# Nanobody replacements against spermidine acetyltransferase

A phenylalanine on a helix stands out amid the many acidic side chains at this site on spermidine acetyltransferase from the Terrabacteria group. Every structure and binding verdict here came from computation rather than experiment.

Target sequence: MSIILREINRDNWKECIKLKPDETQVNFVASNVYSLLESKFEPSFFPLAIYSNETMVGFVMYGLDDDDGSWWVIRLMVDQNHQKNGYGKAAMLEAIEILRNKPGCARVFTSYVPENLVAEKLYLSLGFEKTGKIEDGEIVVCLPLDTKIER

Starting nanobody: EVQLVESGGGLVQPGGSLRLSCAASGFTFDSSYRIGWVRRAPGKGEELVARISLATGTTYYADSVKGRFTISADISKNTAYLQMNSLRVEDTAVYYCARLARRSSSPKGEMIWGQGTLVTVSS

Structure prediction before any mutation:
């Protein structure tokens, strides 16, 4: 499965905001319209479009929490018409590699609402572990990027 | 209900000062949030002017206002402030207060905006 993460710009932002999760998932991840607006006001947030070949299939945003220096995958969504093709996992792996290359990044965080069992299953399958913390109603998980790799 | 109410706008001459306030109700300032000030000049897009972390006090300023504007928060009063000094004509805009969740993924952490307060800098 091959995907590319691309910057969002004047040529593709309209397509990005039309991507939608299934109706049962709308309360799990903020809309792409909101995420793009938020990134204008959070300069440490980096929104990216997920492409399979020339098709935009999803959205992922990673960011630095300026307050404590932690790196996060803040949002991940795959359009309802492209789900169950492994794009979410592929996008997470690419985002994790981007973050691994950040100076001093020893771990990657993300979070999800407890009802989002699909995200939980995905993150645990990638080696994320529950931290035991709940922040703003979301379960916080962490992936150490330590020297022992082979997963 | 969650609200942000701005105040302190008005007419001022170039070189003057104003202090904007942003009072929150329906939620309590705590380490979950950042507070930002965004401005919109007539015919222009939105510009993030300043932002403060309620967790650490860390601040951000747009280059256009560095050294002239200071953002602060008083958690005990549930209020944030923007002190604007050395005002220029190009600072004329509607100023909005915004609450941001630090790193929330769901719509529940979405930004909350106030109604805005007009600042006019004119001689």
């Amino acid at each position: 499965m091959s995907i590319i993460l691309r910057e969002i710009n004047r040529d593709n932002w309209k397509e990005c905001i039309k991507l939608k999760p299934d109706e049962t998932q709308v309360n799990f991840v903020a809309s792409n319209v909101y995420s793009l607006l938020e990134s204008k006001f959070e300069p440490s947030f980096f929104p990216l479009a997920i492409y399979s070949n020339e098709t935009m299939v999803g959205f992922v945003m990673y960011g630095l929490d300026d307050d404590d220096g932690s790196w996060w995958v803040i949002r991940l969504m795959v359009d309802q018409n492209h789900q169950k093709n492994g794009y979410g996992k592929a996008a997470m792996l690419e985002a994790i590699e981007i973050l691994r290359n950040k100076p001093g990044c020893a771990r990657v965080f993300t979070s999800y609402v407890p009802e989002n069992l699909v995200a939980e299953k995905l993150y645990l399958s990638l080696g994320f572990e529950k931290t035991g913390k709940i922040e703003d109603g979301e379960i916080v998980v962490c992936l150490p990027l330590d020297t022992k790799i082979e997963r | 209900e969650v609200q942000l109410v701005e105040s302190g706008g008005g007419l001022v001459q170039p070189g003057g000062s104003l202090r904007l306030s942003c009072a929150a109700s329906g939620f309590t300032f705590d380490s979950s949030y950042r507070i930002g000030w965004v401005r919109r000049a007539p015919g222009k897009g939105e510009e993030l002017v300043a932002r403060i972390s309620l967790a650490t006090g860390t601040t951000y300023y747009a280059d256009s206002v560095k050294g002239r504007f200071t953002i602060s928060a008083d958690i005990s009063k549930n209020t944030a402030y923007l002190q604007m000094n050395s005002l220029r004509v190009e600072d004329t805009a509607v100023y909005y207060c915004a609450r941001l969740a630090r790193r929330s993924s769901s719509p529940k952490g979405e930004m909350i905006w106030g109604q805005g307060t007009l600042v006019t800098v004119s001689s």

Numbering is sequential along each chain. Each mutant was made from, and compared with, the best binder so far, called the incumbent.

## Ser105Asp

Binder Ser105, in CDR3, made backbone hydrogen bonds to target Ala30, Arg75 and Glu138, and a side-chain bond to Glu138. Introduced into this binder, Ser105Asp was a predicted setback for binding and was dropped. Only the backbone bonds survived, probably because aspartate cannot replace a hydroxyl as a donor to glutamate.

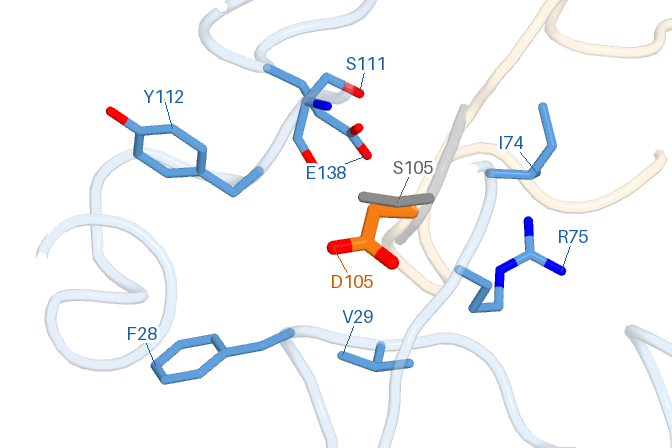
Ser105Asp near target Arg75 and Glu138, with the old side chain gray, the new one orange and target residues blue. Dashes in these pictures mark polar contacts in a single prediction; the text follows the consensus of the predictions, so the two can differ.

## Gly109Ser

Binder Gly109, in CDR3, grazed target Tyr34 and Asp136. Under Gly109Ser, predicted binding was essentially unaffected, so the incumbent stayed. The serine hydrogen-bonded to Asp136, but binder Ser104 lost its bond to target Glu138, perhaps cancelling the gain.

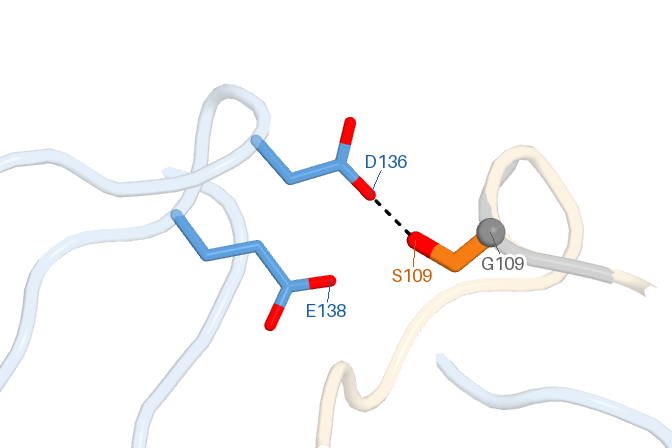
Gly109Ser beside target Asp136 and Glu138.

## Arg102Met, Ser104His and Glu110Ile

In CDR3, binder Arg102 formed salt bridges with target Asp65, Asp67 and Asp68. Binder Ser104 bonded to target Arg75, Asp136 and Glu138, and binder Glu110 lay against target Tyr34. When these replacements entered the incumbent, predicted binding declined sharply, and they were discarded. No reliable pose emerged, so lost charge pairing is only a possible cause.

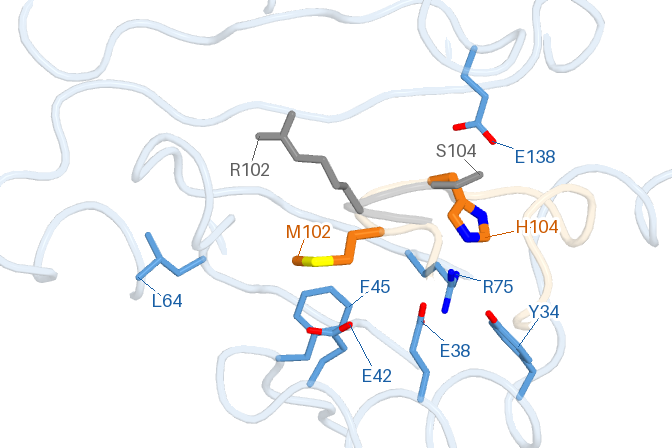
Ser104His and Arg102Met amid target Glu42, Arg75 and Glu138.

## Tyr33Trp, Thr56Gly and Ser104Gly

Binder Tyr33 in CDR1 skimmed target Asp136, Thr56 in CDR2 rested on target Asp67, and Ser104 in CDR3 bonded to target Arg75, Asp136 and Glu138. With these replacements, the modelled association seemed to improve, and this mutant became the incumbent.

Trp33 and Gly56 made only marginal contact, while Gly104 kept the backbone bond to Arg75. Binder Arg34 gained a salt bridge to target Asp66, and binder Thr58 a hydrogen bond to Asp67. Glycine may have let the loops settle, but no single replacement can be credited.

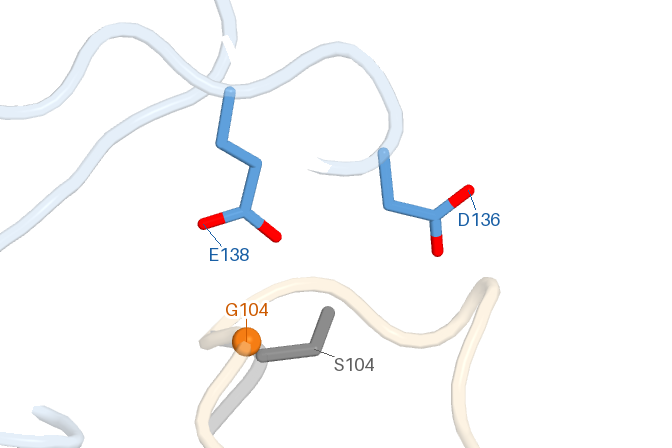
Ser104Gly beside target Asp136 and Glu138.

## Gly56Lys

Binder Gly56 scarcely reached target Asp67. Introduced into this binder, Gly56Lys was a predicted improvement for binding and was carried forward. The lysine lay against Asp67, as did binder Thr58. Added contact and a positive charge plausibly suited this acidic loop, although Lys56 formed no salt bridge.

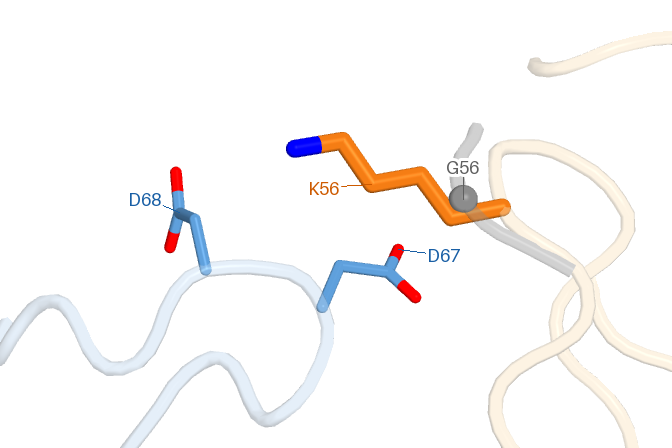
Gly56Lys beside target Asp67 and Asp68.

## Arg51Pro, Ser53Thr and Thr58Val

In CDR2, binder Arg51 paired with target Glu42 and Asp66, while binder Ser53 and Thr58 hydrogen-bonded to target Asp67. Under these replacements, predicted binding was far worse, and the incumbent stood. Thr53 kept its bond, Val58 offered only packing, and Pro51 lost both salt bridges. Lost charge or a proline-distorted backbone could have contributed.

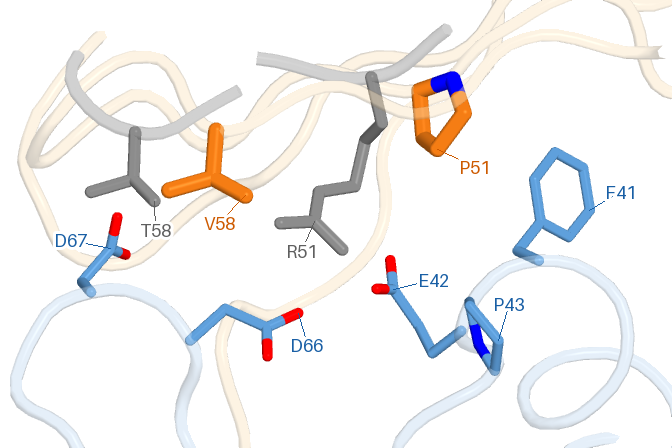
Thr58Val and Arg51Pro near target Glu42, Asp66 and Asp67.

## Thr58Asn

Binder Thr58 nestled against target Asp66 and Asp67, hydrogen-bonding to the latter. When Thr58Asn entered the incumbent, computed binding declined steeply, so threonine stayed. Asparagine bonded to Asp67 and the Asp66 backbone but lost the packing, suggesting that threonine's branched shape mattered more than another hydrogen bond.

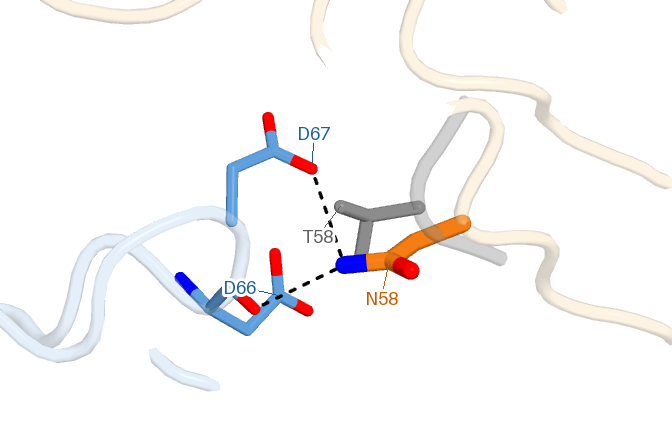
Thr58Asn beside target Asp66 and Asp67.

## Gly109Ser on the updated incumbent

Binder Gly109 now brushed only target Tyr34. With Gly109Ser, the predicted association seemed to improve, giving a new incumbent.

Ser109 only lightly touched target Glu38, Arg75, Asp136 and Glu138. Elsewhere, binder Glu46 met target Phe41 and binder Arg102 regained its salt bridge to target Asp68, though other contacts lapsed. Since this replacement had been neutral earlier, its effect apparently depended on the intervening changes, perhaps through loop shape.

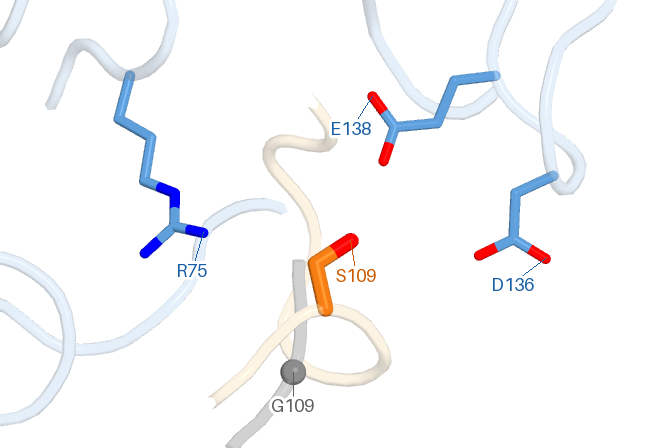
Gly109Ser near target Arg75, Asp136 and Glu138, with the old binder laid onto the new pose.

## Pro107Leu

Binder Pro107, in CDR3, fitted against target Asn27, Phe28, Val29 and Ala30. Introduced into this binder, Pro107Leu was a large predicted setback and was dropped. Leucine retained only Asn27. The compact proline ring probably both matched this target loop and braced CDR3.

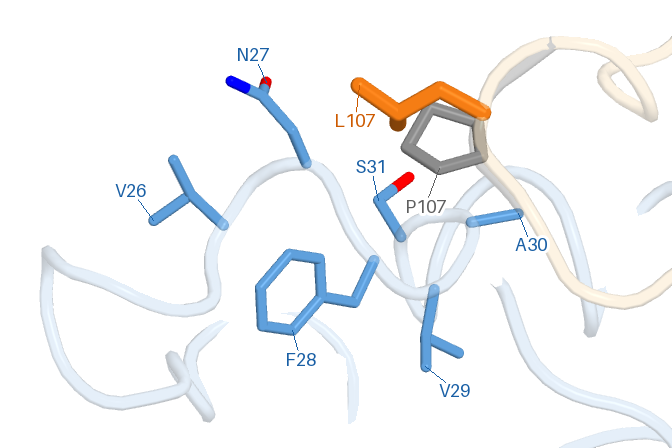
Pro107Leu against target residues Val26 through Ser31.

## Arg102Tyr

Binder Arg102 paired with target Asp65, Asp67 and Asp68. Under Arg102Tyr, modelled binding was much worse, so arginine remained. Tyrosine merely grazed Asp65, and a neutral ring presumably could not replace a positive charge among clustered carboxylates.

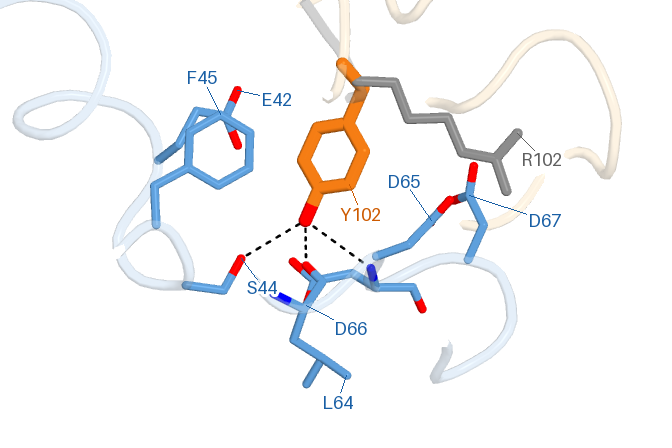
Arg102Tyr near target Asp65, Asp66 and Asp67.

## Ala55Tyr, Glu110Phe and Met111Val

Binder Ala55, in CDR2, touched target Asp67. In CDR3, Glu110 contacted target Ala30, Ser31 and Tyr34, and Met111 covered target Leu37, Glu38 and Phe41. When these replacements entered the incumbent, predicted binding fell sharply, and none was kept.

Tyr55 still met Asp67, but Phe110 lost the hydrogen bond to the Ser31 backbone, and Val111 reached only Tyr34 and Leu37. Poorer coverage of the target helix may have contributed.

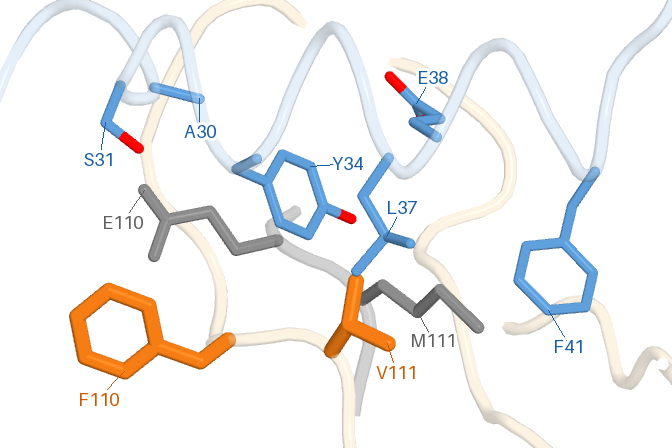
Met111Val and Glu110Phe near target Ser31, Tyr34, Leu37 and Phe41.

## Lys56His, Gly104Asn and Pro107Tyr

Binder Lys56 leaned on target Asp67, binder Gly104 bonded to target Arg75, and binder Pro107 lay along target Asn27 through Ala30. With these replacements, the computed association seemed to deteriorate greatly, leaving the incumbent in place. His56 kept its contact and Asn104 added a bond to target Asp136, but Tyr107 lost proline's packing. That loss echoed Pro107Leu, though it was not isolated here.

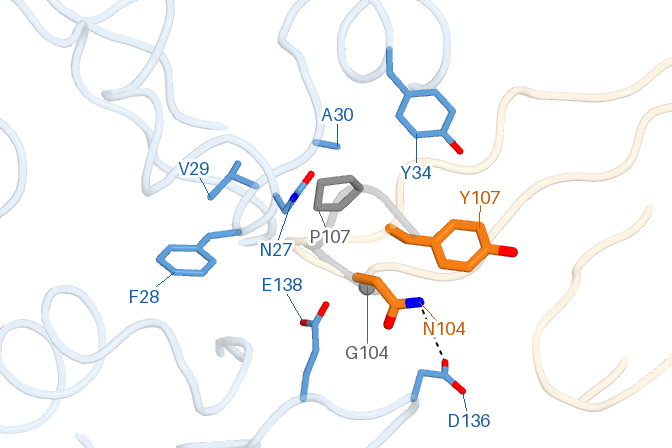
Pro107Tyr and Gly104Asn near target Asn27 through Ala30 and Asp136.

## Arg34Lys

Binder Arg34, in CDR1, formed salt bridges with target Glu42, Asp65 and Asp66. Introduced into this binder, Arg34Lys was a neutral change for predicted binding and was not adopted. Lysine held Glu42 and Asp66, suggesting that positive charge supplied most of what this position needed.

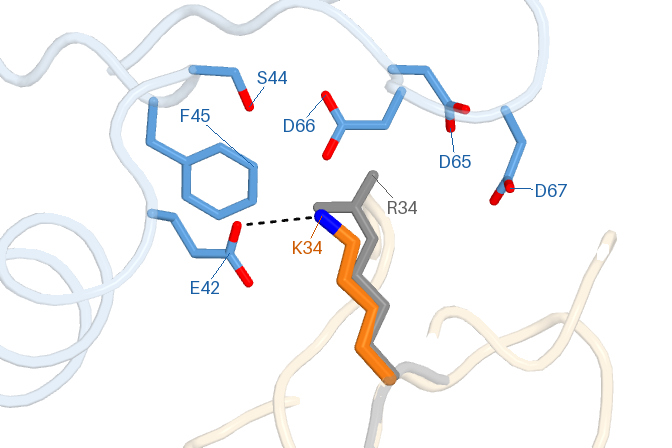
Arg34Lys near target Glu42, Asp65 and Asp66.

## Arg51Leu, Ser53Arg and Arg102Asn

Binder Arg51 paired with target Glu42 and Asp66, binder Ser53 bonded to target Asp67, and binder Arg102 engaged the target's aspartate cluster. Under these replacements, predicted binding was far worse, and they were rejected. Arg53 paired with Glu42, but Leu51 hardly reached the target and Asn102 made no lasting contact. One relocated arginine apparently could not cover for the two removed.

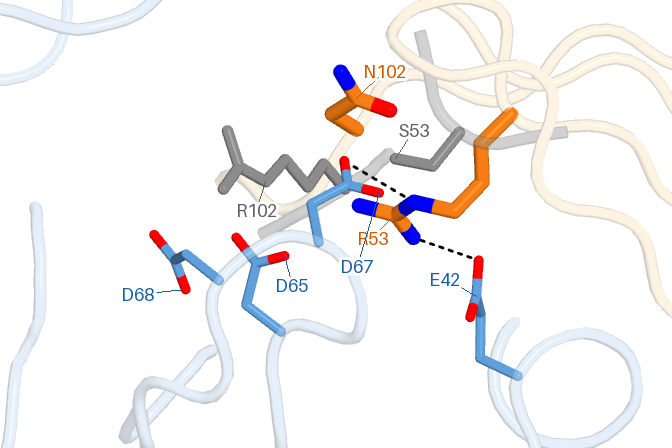
Arg102Asn and Ser53Arg near target Glu42, Asp65, Asp67 and Asp68.

## Trp33Pro

Binder Trp33 made only glancing contact with target Asp136. When Trp33Pro entered the incumbent, modelled binding declined heavily, so tryptophan stayed. Proline had no stable target contact, and binder Val38 parted from target Phe41. The direct contacts poorly explain so large a drop, but proline may have distorted CDR1.

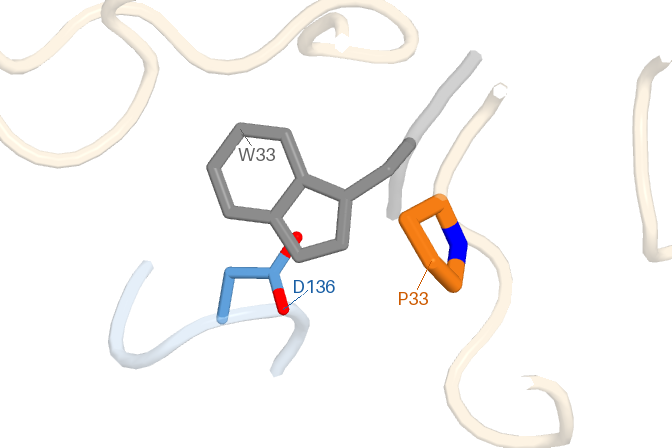
Trp33Pro beside target Asp136.

## Ser32Asp, Ser105Asn and Ser106Thr

Binder Ser32, in CDR1, rested on target Asp136, while binder Ser105 and Ser106 hydrogen-bonded to target Glu138. With these replacements, the predicted association seemed to deteriorate severely, and the incumbent was retained. Asp32 placed a negative charge beside Asp136. Asn105 bonded to target Arg75, but neither its side chain nor that of Thr106 bonded to Glu138. Repulsion and lost bonds probably both counted.

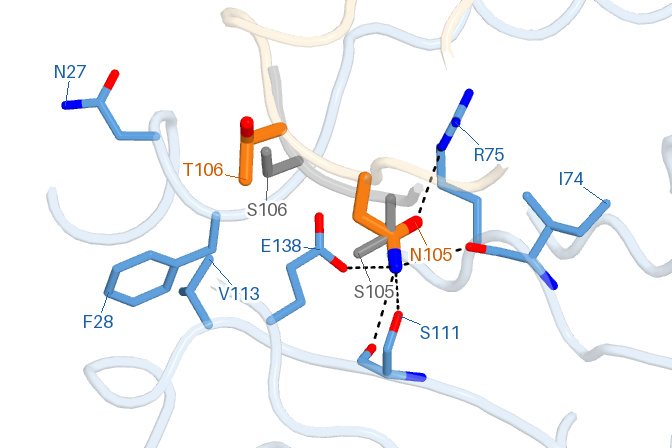
Ser105Asn and Ser106Thr near target Arg75 and Glu138.

## What this target wants from a binder

The best design carried Tyr33Trp, Thr56Lys, Ser104Gly and Gly109Ser, and its predicted binding ranked far above that of the start.

Final nanobody: EVQLVESGGGLVQPGGSLRLSCAASGFTFDSSWRIGWVRRAPGKGEELVARISLAKGTTYYADSVKGRFTISADISKNTAYLQMNSLRVEDTAVYYCARLARRGSSPKSEMIWGQGTLVTVSS

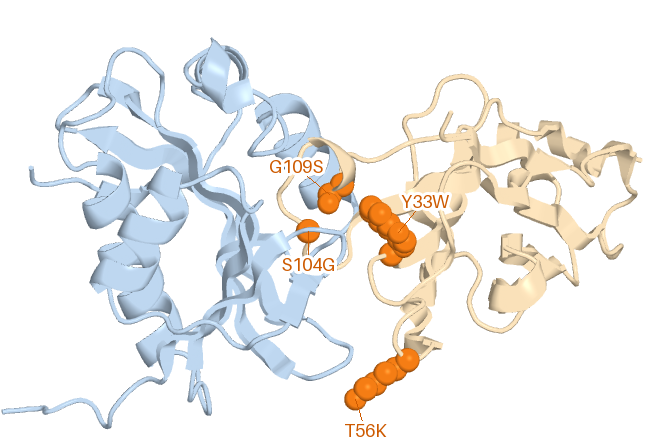
The final complex, with the target pale blue, the binder pale orange and side chains that differ from the start as orange spheres.

The predictions favored positive charge facing target Glu42 and Asp65 through Asp68. The binder supplied it with arginines at 51, 102 and 103, lysine at 56, and either residue at 34. Binder Thr58 added both packing and a hydrogen bond at the same acidic loop.

Within CDR3, the favored design placed the hydroxyls of Ser105 and Ser106 toward target Glu138, and Pro107 against target Asn27 through Ala30. Binder Glu110 and Met111 covered the target helix, and framework side chains surrounded target Phe41. Serine at binder position 109 helped only in the later background.

The predictions disfavored removing charge at binder position 102, an acid at 105, larger side chains at 107, asparagine at 58 and proline at 33.